The starting design was a 93-residue minibinder modelled against a DUF6287 domain-containing protein from Streptococcus.

Target: MDINAIKNGDFSSIEGKWSNGHGGEDLVFSKDGLIAPEKFKVDLAESEIVNEFLRARYSGPSFGVFIQFIPAGVRIPDETSMDGLISDASDISKDRILYRASFPVHNKPEQFLYRVD

Starting design: MIKFYRGNFWVEVDPNDEDALKEFVIDLFRFLGNKEVVEKVKSMSKEELREWIKKDIAKQTDDPDIKLVLQAFQRAMNDGDYDYVLESEVLKQ

The predicted pose of the binder on its target:
Amino acid sequence: MDINAIKNGDFSSIEGKWSNGHGGEDLVFSKDGLIAPEKFKVDLAESEIVNEFLRARYSGPSFGVFIQFIPAGVRIPDETSMDGLISDASDISKDRILYRASFPVHNKPEQFLYRVD
Amino acid sequence: MIKFYRGNFWVEVDPNDEDALKEFVIDLFRFLGNKEVVEKVKSMSKEELREWIKKDIAKQTDDPDIKLVLQAFQRAMNDGDYDYVLESEVLKQ
Repeated sequence: MDINAIKNGDFSSIEGKWSNGHGGEDLVFSKDGLIAPEKFKVDLAESEIVNEFLRARYSGPSFGVFIQFIPAGVRIPDETSMDGLISDASDISKDRILYRASFPVHNKPEQFLYRVD
Repeated sequence: MIKFYRGNFWVEVDPNDEDALKEFVIDLFRFLGNKEVVEKVKSMSKEELREWIKKDIAKQTDDPDIKLVLQAFQRAMNDGDYDYVLESEVLKQ
């Protein structure tokens, strides 16, 4: 996963299908961006590289959230919540995608999307 | 127009446009992976959908951010107060 290239509009490194395997909607990318779901897009206009991963907006017609592109080897930093410390529970050896609303969810391995064939 | 902004999550939909309401609900629950709700909503009449949104939509998710926004959406639909904006600073730090 090449997050600098993605930030500049080149999605080639993430081309293909991404899934969490738990019933969430799959993502399909081409070199030029998101192609499925058709109603949604990745908006790079205010995107940022933070903590060595890319954060952008995932926007549909009526709602949106942040989307995070996290390279293999990059750990999502711990966050403190009312329920304690939220630590990265993903497979850190793999490239992965995670949505972000207001509350951290990176302690929930089922929330991460991984490349599938 | 109903507008809810909660940090990194936003919703904008016209509550008087039943087609837009239906698409919003389908798109949201497909995103959340709730195929049961998606199929249920597809089979609803306009009247059934409006009543279901007013009473039941927030019960369909355990995601705390989404549930909170849907509860505000339910309240707006029940009260007829569509100029309500929900903002939250929770995500900032």

The binder's second strand ran alongside target residues 62–64, pairing through the backbones of Trp10 and Glu12. Its first helix laid Phe24, Leu28 and Phe31 against target Phe63, while Glu23 and Asp27 formed salt bridges with target Lys39. Binder Arg6, Asn8, Pro64 and Asp65 met the target loop spanning Ala101 to Phe103. All structures and binding effects described here are computed estimates, and none has been tested experimentally.

## Step 1: Asp65→His

Asp65, in the binder's fourth helix, packed against target Ala101, Ser102 and Phe103 and hydrogen-bonded to the latter two. With histidine there, the prediction was essentially unchanged, and the starting design remained the running best. His65 lost the hydrogen bonds but still lay against Ser102 and Phe103, and binder Asp27 reached target Phe40. Packing may have offset the polar losses.

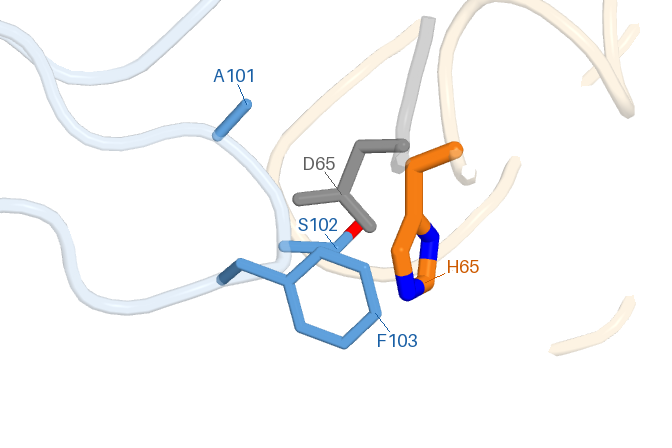
Asp65→His beside target Ala101, Ser102 and Phe103, with the old side chain gray, the new one orange and target residues blue. Dashes in these pictures mark polar contacts in a single prediction; the discussion ignores those that don't recur across predictions.

## Step 2: Arg6→Ser, Asn8→Phe, Glu12→Leu

Strand residues Arg6 and Glu12 made backbone hydrogen bonds to target Ser102 and Ser62, respectively, while loop residue Asn8 touched and hydrogen-bonded to target Phe66 and Ala101. The variant came out level and was not kept. Ser6 and Leu12 preserved their backbone bonds, which need no particular side chain. Phe8 gave up hydrogen bonding and packed against target Phe66, Arg100 and Ala101, possibly an even exchange.

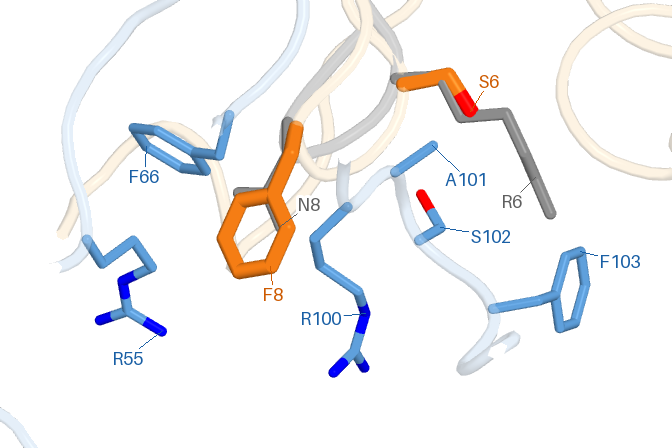
Asn8→Phe and Arg6→Ser near target Phe66, Arg100, Ala101 and Ser102.

## Step 3: Arg6→Tyr, Asn8→Gly, Val90→Lys

Arg6 bonded to target Ser102, Asn8 engaged target Phe66 and Ala101, and Val90, in the binder's tail, had no consistent partner. The modelled interface improved, and this design became the running best. Tyr6 only grazed Ser102, Gly8 retained just the backbone bond to Phe66, and Lys90 stayed free. These contacts did not explain the gain, and no single edit could be credited.

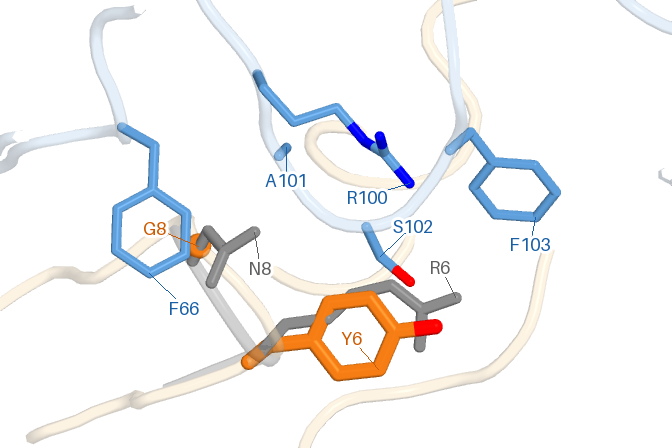
Asn8→Gly and Arg6→Tyr near target Phe66, Ala101 and Ser102.

## Step 4: Trp10→Tyr

Trp10, on the pairing strand, covered target Ser59, Ser62, Phe63 and Gly64 and shared a backbone bond with Gly64. The tyrosine variant was predicted to bind worse and was dropped. Tyr10 kept the backbone bond, reached target Arg57 and hydrogen-bonded to Ser59, but left Ser62. The broader indole probably covered this surface better.

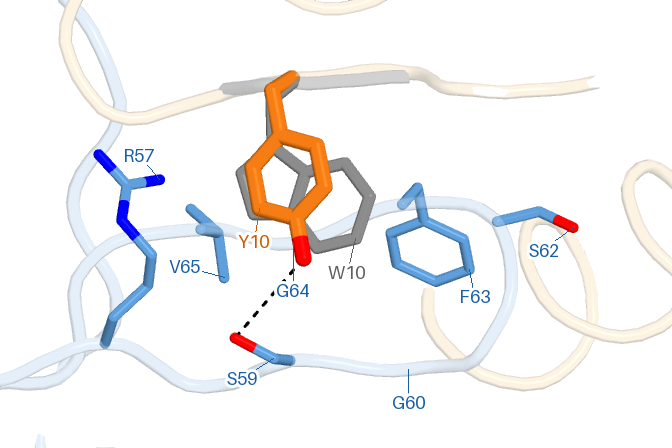
Trp10→Tyr with target Arg57, Ser59, Ser62, Phe63 and Gly64.

## Step 5: Phe9→Trp, Asp27→Ser, Phe31→Arg

Phe9 rested on target Phe63, Asp27 paired with target Lys39, and Phe31 sat among target Tyr58, Phe63, Val65 and Tyr99. This combination fell far behind in the prediction and was discarded. The binder could not be placed reliably, so its new contacts were unknown. Putting a charge into a nonpolar patch while removing a salt bridge was a plausible cause, although the larger ring at position 9 may also have contributed.

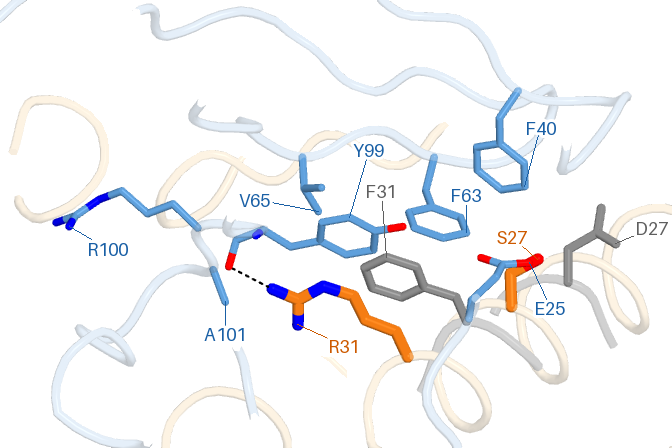
Phe31→Arg and Asp27→Ser with target Phe40, Phe63, Val65 and Tyr99.

## Step 6: Phe31→Ala

Phe31 projected from the first helix into the patch formed by target Tyr58, Phe63, Val65 and Tyr99. With alanine in its place, the modelled interface deteriorated sharply, and the edit was rejected. Ala31 only brushed target Glu25, Phe63 and Tyr99. A methyl group evidently could not fill the space, and an added hydrogen bond from binder Asp65 to target Ser102 did not compensate.

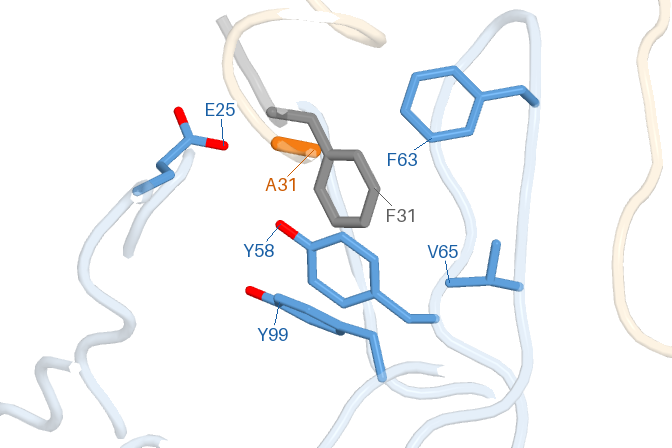
Phe31→Ala among target Tyr58, Phe63, Val65 and Tyr99.

## Step 7: Asp65→Ala

Asp65 lay along target Ala101 to Phe103, hydrogen-bonding to the backbone of Ser102 and Phe103. Alanine was inferior by the score and was not adopted. It still touched Ser102 and Phe103 but made no hydrogen bonds, and binder Asp27 lost its packing against target Lys39. Since histidine had shed those bonds without penalty, the site may need either hydrogen bonding or enough bulk to replace it.

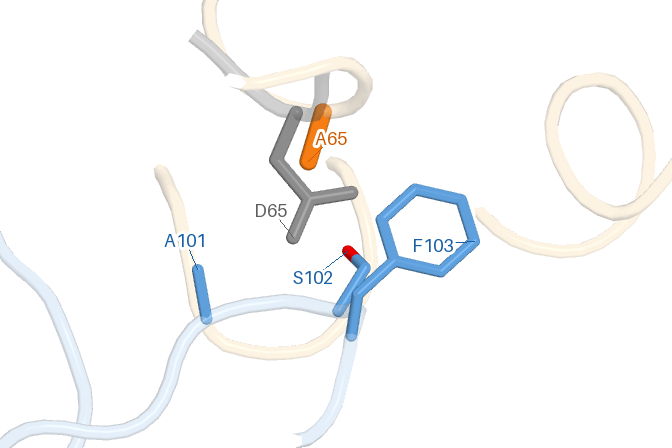
Asp65→Ala beside target Ala101, Ser102 and Phe103.

## Step 8: Trp10→Val, Pro64→Leu, Gln93→Val

Trp10 spanned target Ser59 and Ser62 to Gly64, binder Pro64 leaned on target Phe103, and the terminal Gln93 skimmed target Met82. Predicted binding weakened, so the running best stood. Val10 kept only its backbone bond, Leu64 still met Phe103, and Val93 had no lasting contact. Binder Gly8 also switched its backbone bonding from target Phe66 to Arg57 and Ala101. Loss of the indole was a likely contributor, though this step did not isolate it.

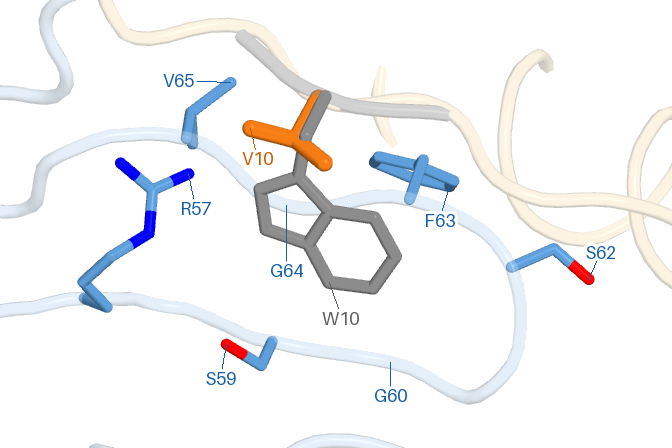
Trp10→Val with target Ser59, Ser62, Phe63 and Gly64.

## Step 9: Arg30→Ala

Arg30, on the first helix, lay against target Glu25 without forming a salt bridge. Shortening it made no appreciable difference to the prediction, and arginine was retained. Ala30 still touched Glu25, suggesting that the long charged side chain had added little.

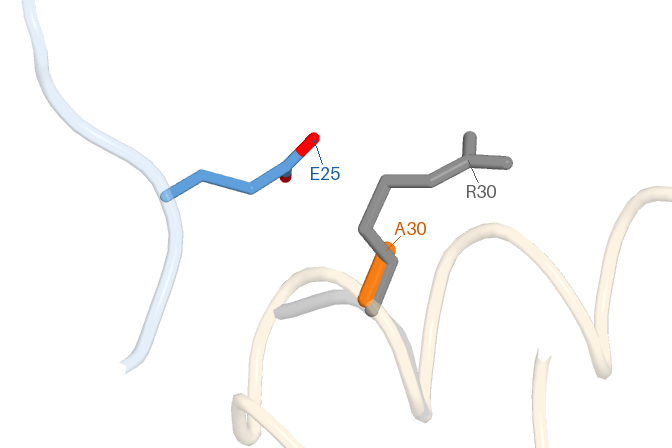
Arg30→Ala next to target Glu25.

## Step 10: Gly8→Pro

Gly8, in the loop between the binder's first two strands, shared a backbone hydrogen bond with target Phe66. Proline came out ahead in the prediction, giving a new running best. The bond disappeared, but the ring packed against target Phe66, Ala101 and Ser102, and binder Tyr6 gained a backbone bond to Ser102. Proline probably supplied compact nonpolar surface while stiffening the loop in a suitable shape.

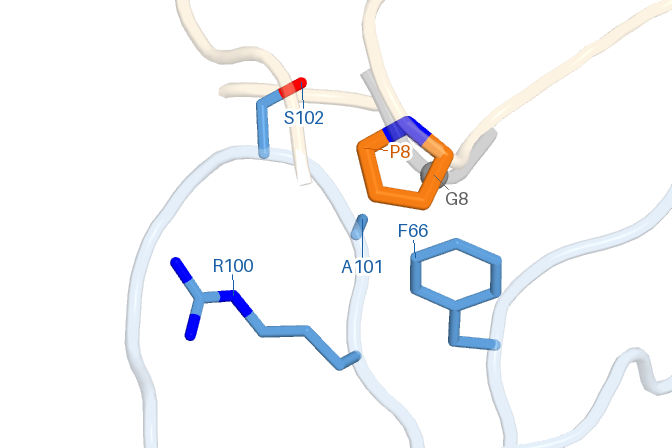
Gly8→Pro with target Phe66, Arg100, Ala101 and Ser102.

## Step 11: Trp10→Tyr

In the Pro8 design, Trp10 still covered target Ser59, Ser62, Phe63 and Gly64. Tyrosine was again predicted to bind worse and was set aside. It packed on target Arg57, Phe63 and Gly64, this time without bonding to Ser59, while binder Pro8 gained a backbone bond to Arg57. The repeated result suggested that the preference for tryptophan held with either loop.

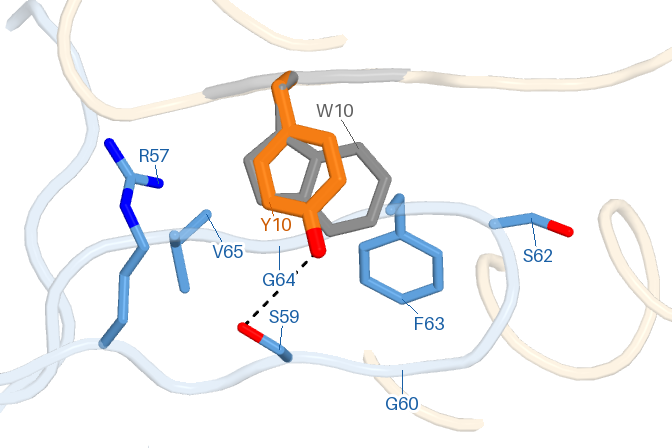
Trp10→Tyr in the Pro8 design, with target Arg57, Ser59, Phe63 and Gly64.

## Step 12: Asp27→Asn

Asp27 packed against target Lys39 and Phe40 and formed a salt bridge with the lysine. The modelled interface deteriorated with asparagine, so aspartate stayed. Asn27 touched only Phe40. Because these side chains are nearly the same size, the missing negative charge was the likely cause.

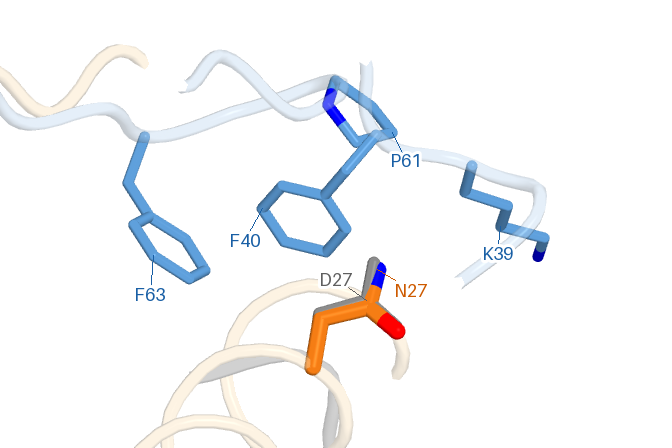
Asp27→Asn near target Lys39 and Phe40.

## Step 13: Asp27→Asn, Phe31→Val, Lys90→Asn

Asp27 met target Lys39 and Phe40, Phe31 packed on target Tyr58, Phe63 and Tyr99, and Lys90 had no regular partner. The variant was far inferior by the score and was not kept. Asn27 touched Phe40 and Phe63 but lacked the salt bridge, Val31 reached the same aromatics as before, and Asn90 remained free. Binder Asp65 lost its bonds to the target backbone, although binder Leu32 and Ile66 gained contacts with target Gln111 and Ala101, respectively. The drop exceeded that of Asp27→Asn alone, perhaps because valine underfilled the aromatic patch.

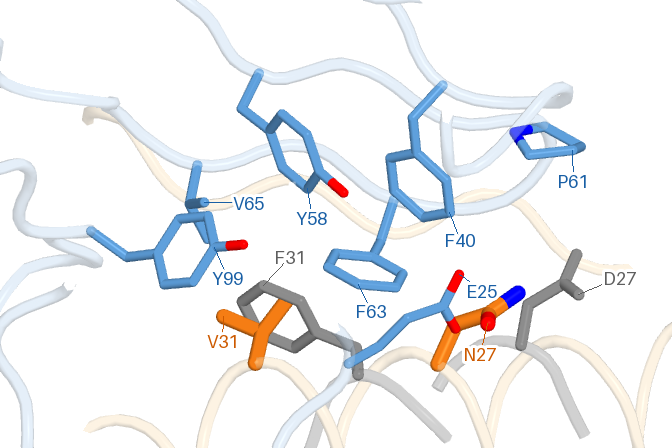
Phe31→Val and Asp27→Asn with target Phe40, Tyr58, Phe63 and Tyr99.

## Step 14: Leu91→Tyr

Leu91, in the binder's tail, made no persistent contact with the target. Tyrosine left predicted binding about where it was and was not carried forward. It packed against target Ser102 and hydrogen-bonded to its backbone, while binder Pro8 lost touch with that serine. One contact may simply have replaced another.

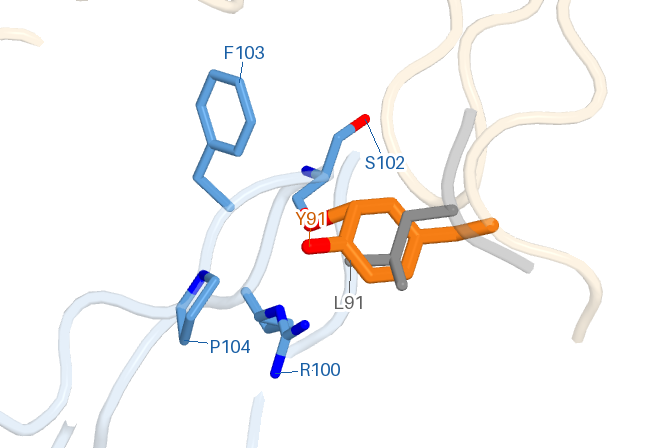
Leu91→Tyr near target Arg100, Ser102, Phe103 and Pro104.

## Step 15: Phe24→Leu, Gly33→Ser, Leu91→Gln

Phe24, in the first helix, rested on target Ser62 and Phe63; loop residue Gly33 grazed target Gly23 and Gly24; and Leu91 was unengaged. The result was predicted to bind much worse and was discarded. Leu24 kept the same partners, Ser33 hydrogen-bonded to the backbone of target Gly24, Gln91 stayed free, and binder Phe31 added target Val65. The contacts did not account for the loss. Weaker aromatic packing at position 24 or strain from replacing glycine were both possible.

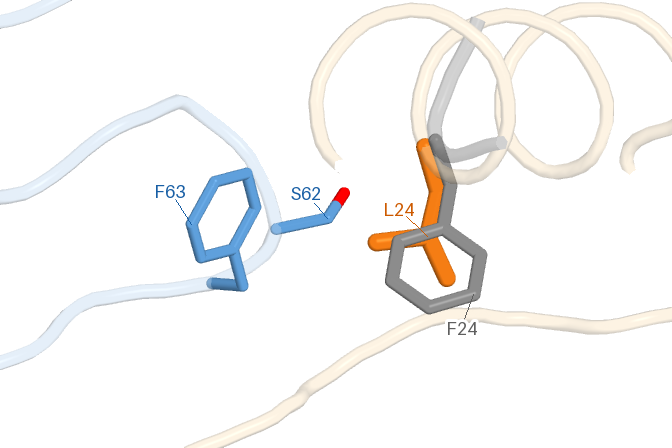
Phe24→Leu against target Ser62 and Phe63.

## Step 16: Leu28→Ile, Arg30→Tyr, Gln93→Leu

Leu28 packed on target Phe63, Arg30 touched target Glu25, and Gln93 now hydrogen-bonded to target Arg55. These edits came out behind in the prediction, leaving the running best in place. Ile28 and Tyr30 kept their partners, but Leu93 lost the hydrogen bond and only brushed target Phe66. Binder Pro8 no longer packed on target Ser102, nor Asp27 on target Lys39 and Phe40. The interface may have loosened in several places, with no one edit clearly responsible.

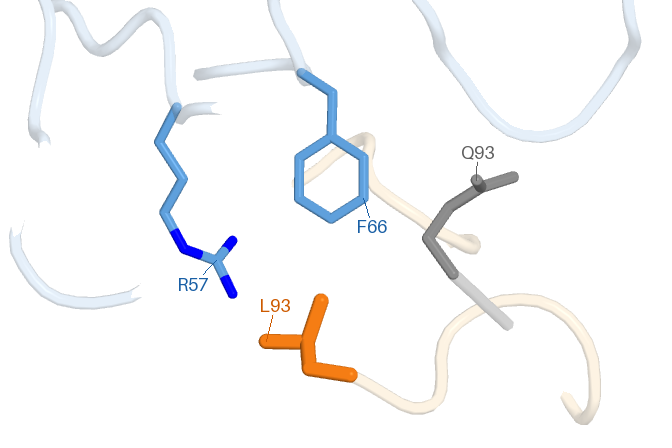
Gln93→Leu near target Arg57 and Phe66, with the old binder overlaid on the new pose.

## Step 17: Pro8→Asn, Trp10→Tyr, Asp27→Tyr

Pro8 touched target Phe66, Ala101 and Ser102; Trp10 covered target Ser59 and Ser62 to Gly64; and Asp27 paired with target Lys39 beside Phe40. The modelled interface deteriorated greatly, and the variant was dropped. Asn8 restored hydrogen bonds to Phe66 and Ala101, Tyr10 reached target Arg57 and bonded to Ser59, and Tyr27 touched only Phe40. Binder Arg30 gained a salt bridge to target Glu25. The losses of proline, indole and negative charge probably accumulated, outweighing the new polar contacts.

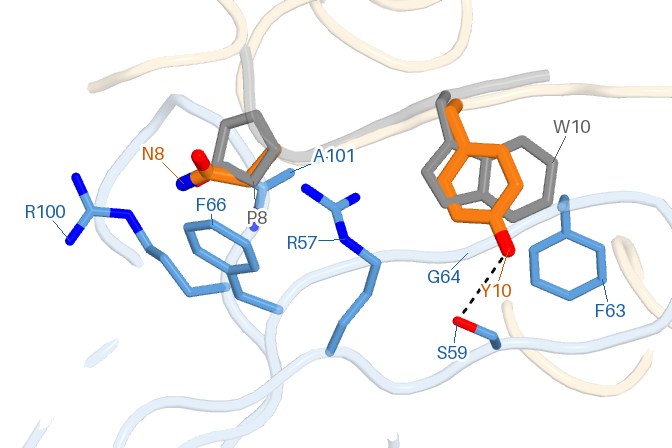
Trp10→Tyr and Pro8→Asn with target Arg57, Ser59, Phe66 and Ala101.

## Step 18: Trp10→Phe

Trp10 lay across target Ser59, Ser62, Phe63 and Gly64. Phenylalanine proved far inferior by the score and was rejected. It kept the backbone pairing and most partners but missed Ser62, while binder Pro8 bonded to target Arg57 through its backbone. The site may favor a broad ring bearing a polar group, which tyrosine partly provides, although the contacts did not fully explain the size of the drop.

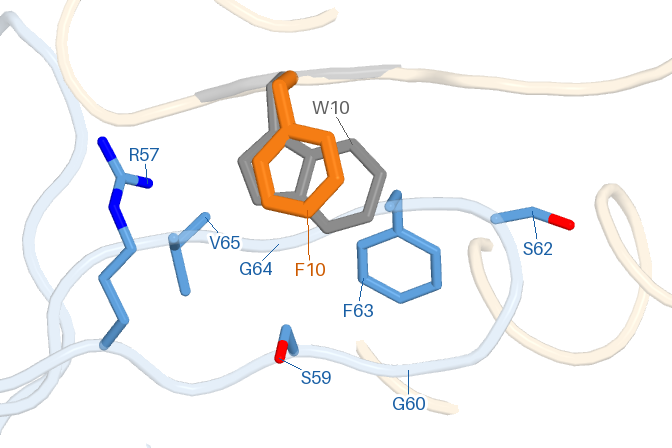
Trp10→Phe with target Ser59, Ser62, Phe63 and Gly64.

## The final design and the target's preferences

The best design overall came from step 10. It differed from the start by Arg6→Tyr, Asn8→Pro and Val90→Lys, had a confidently modelled interface, and was predicted to bind far better.

Final design: MIKFYYGPFWVEVDPNDEDALKEFVIDLFRFLGNKEVVEKVKSMSKEELREWIKKDIAKQTDDPDIKLVLQAFQRAMNDGDYDYVLESEKLKQ

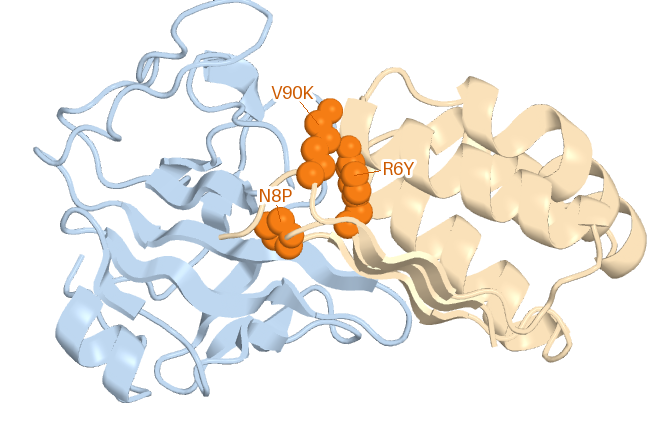
The final complex, with the target pale blue, the binder pale orange and side chains that differ from the start as orange spheres.

The predictions favored a binder strand paired with target Ser62 and Gly64, next to a nonpolar cluster around target Phe63. The clearest side-chain preferences were tryptophan at binder position 10 and a large hydrophobic residue, here phenylalanine, at 31, filling the patch of target Tyr58, Phe63 and Tyr99. Binder Phe9, Phe24 and Leu28 completed the cluster, but were never edited alone.

Around this core, the models favored a negative charge at binder position 27 facing target Lys39, and proline at 8 against target Phe66 and Ala101. Position 65 suited aspartate bonding to the target's Ser102–Phe103 backbone, with histidine tolerated. Positions 30 and 91 each accepted a substitution with little effect.

The predictions argued against smaller rings at position 10, shrinking 31, neutralizing 27 and trimming 65 to alanine. Added hydrogen bonds or salt bridges elsewhere did not rescue designs that had lost these features.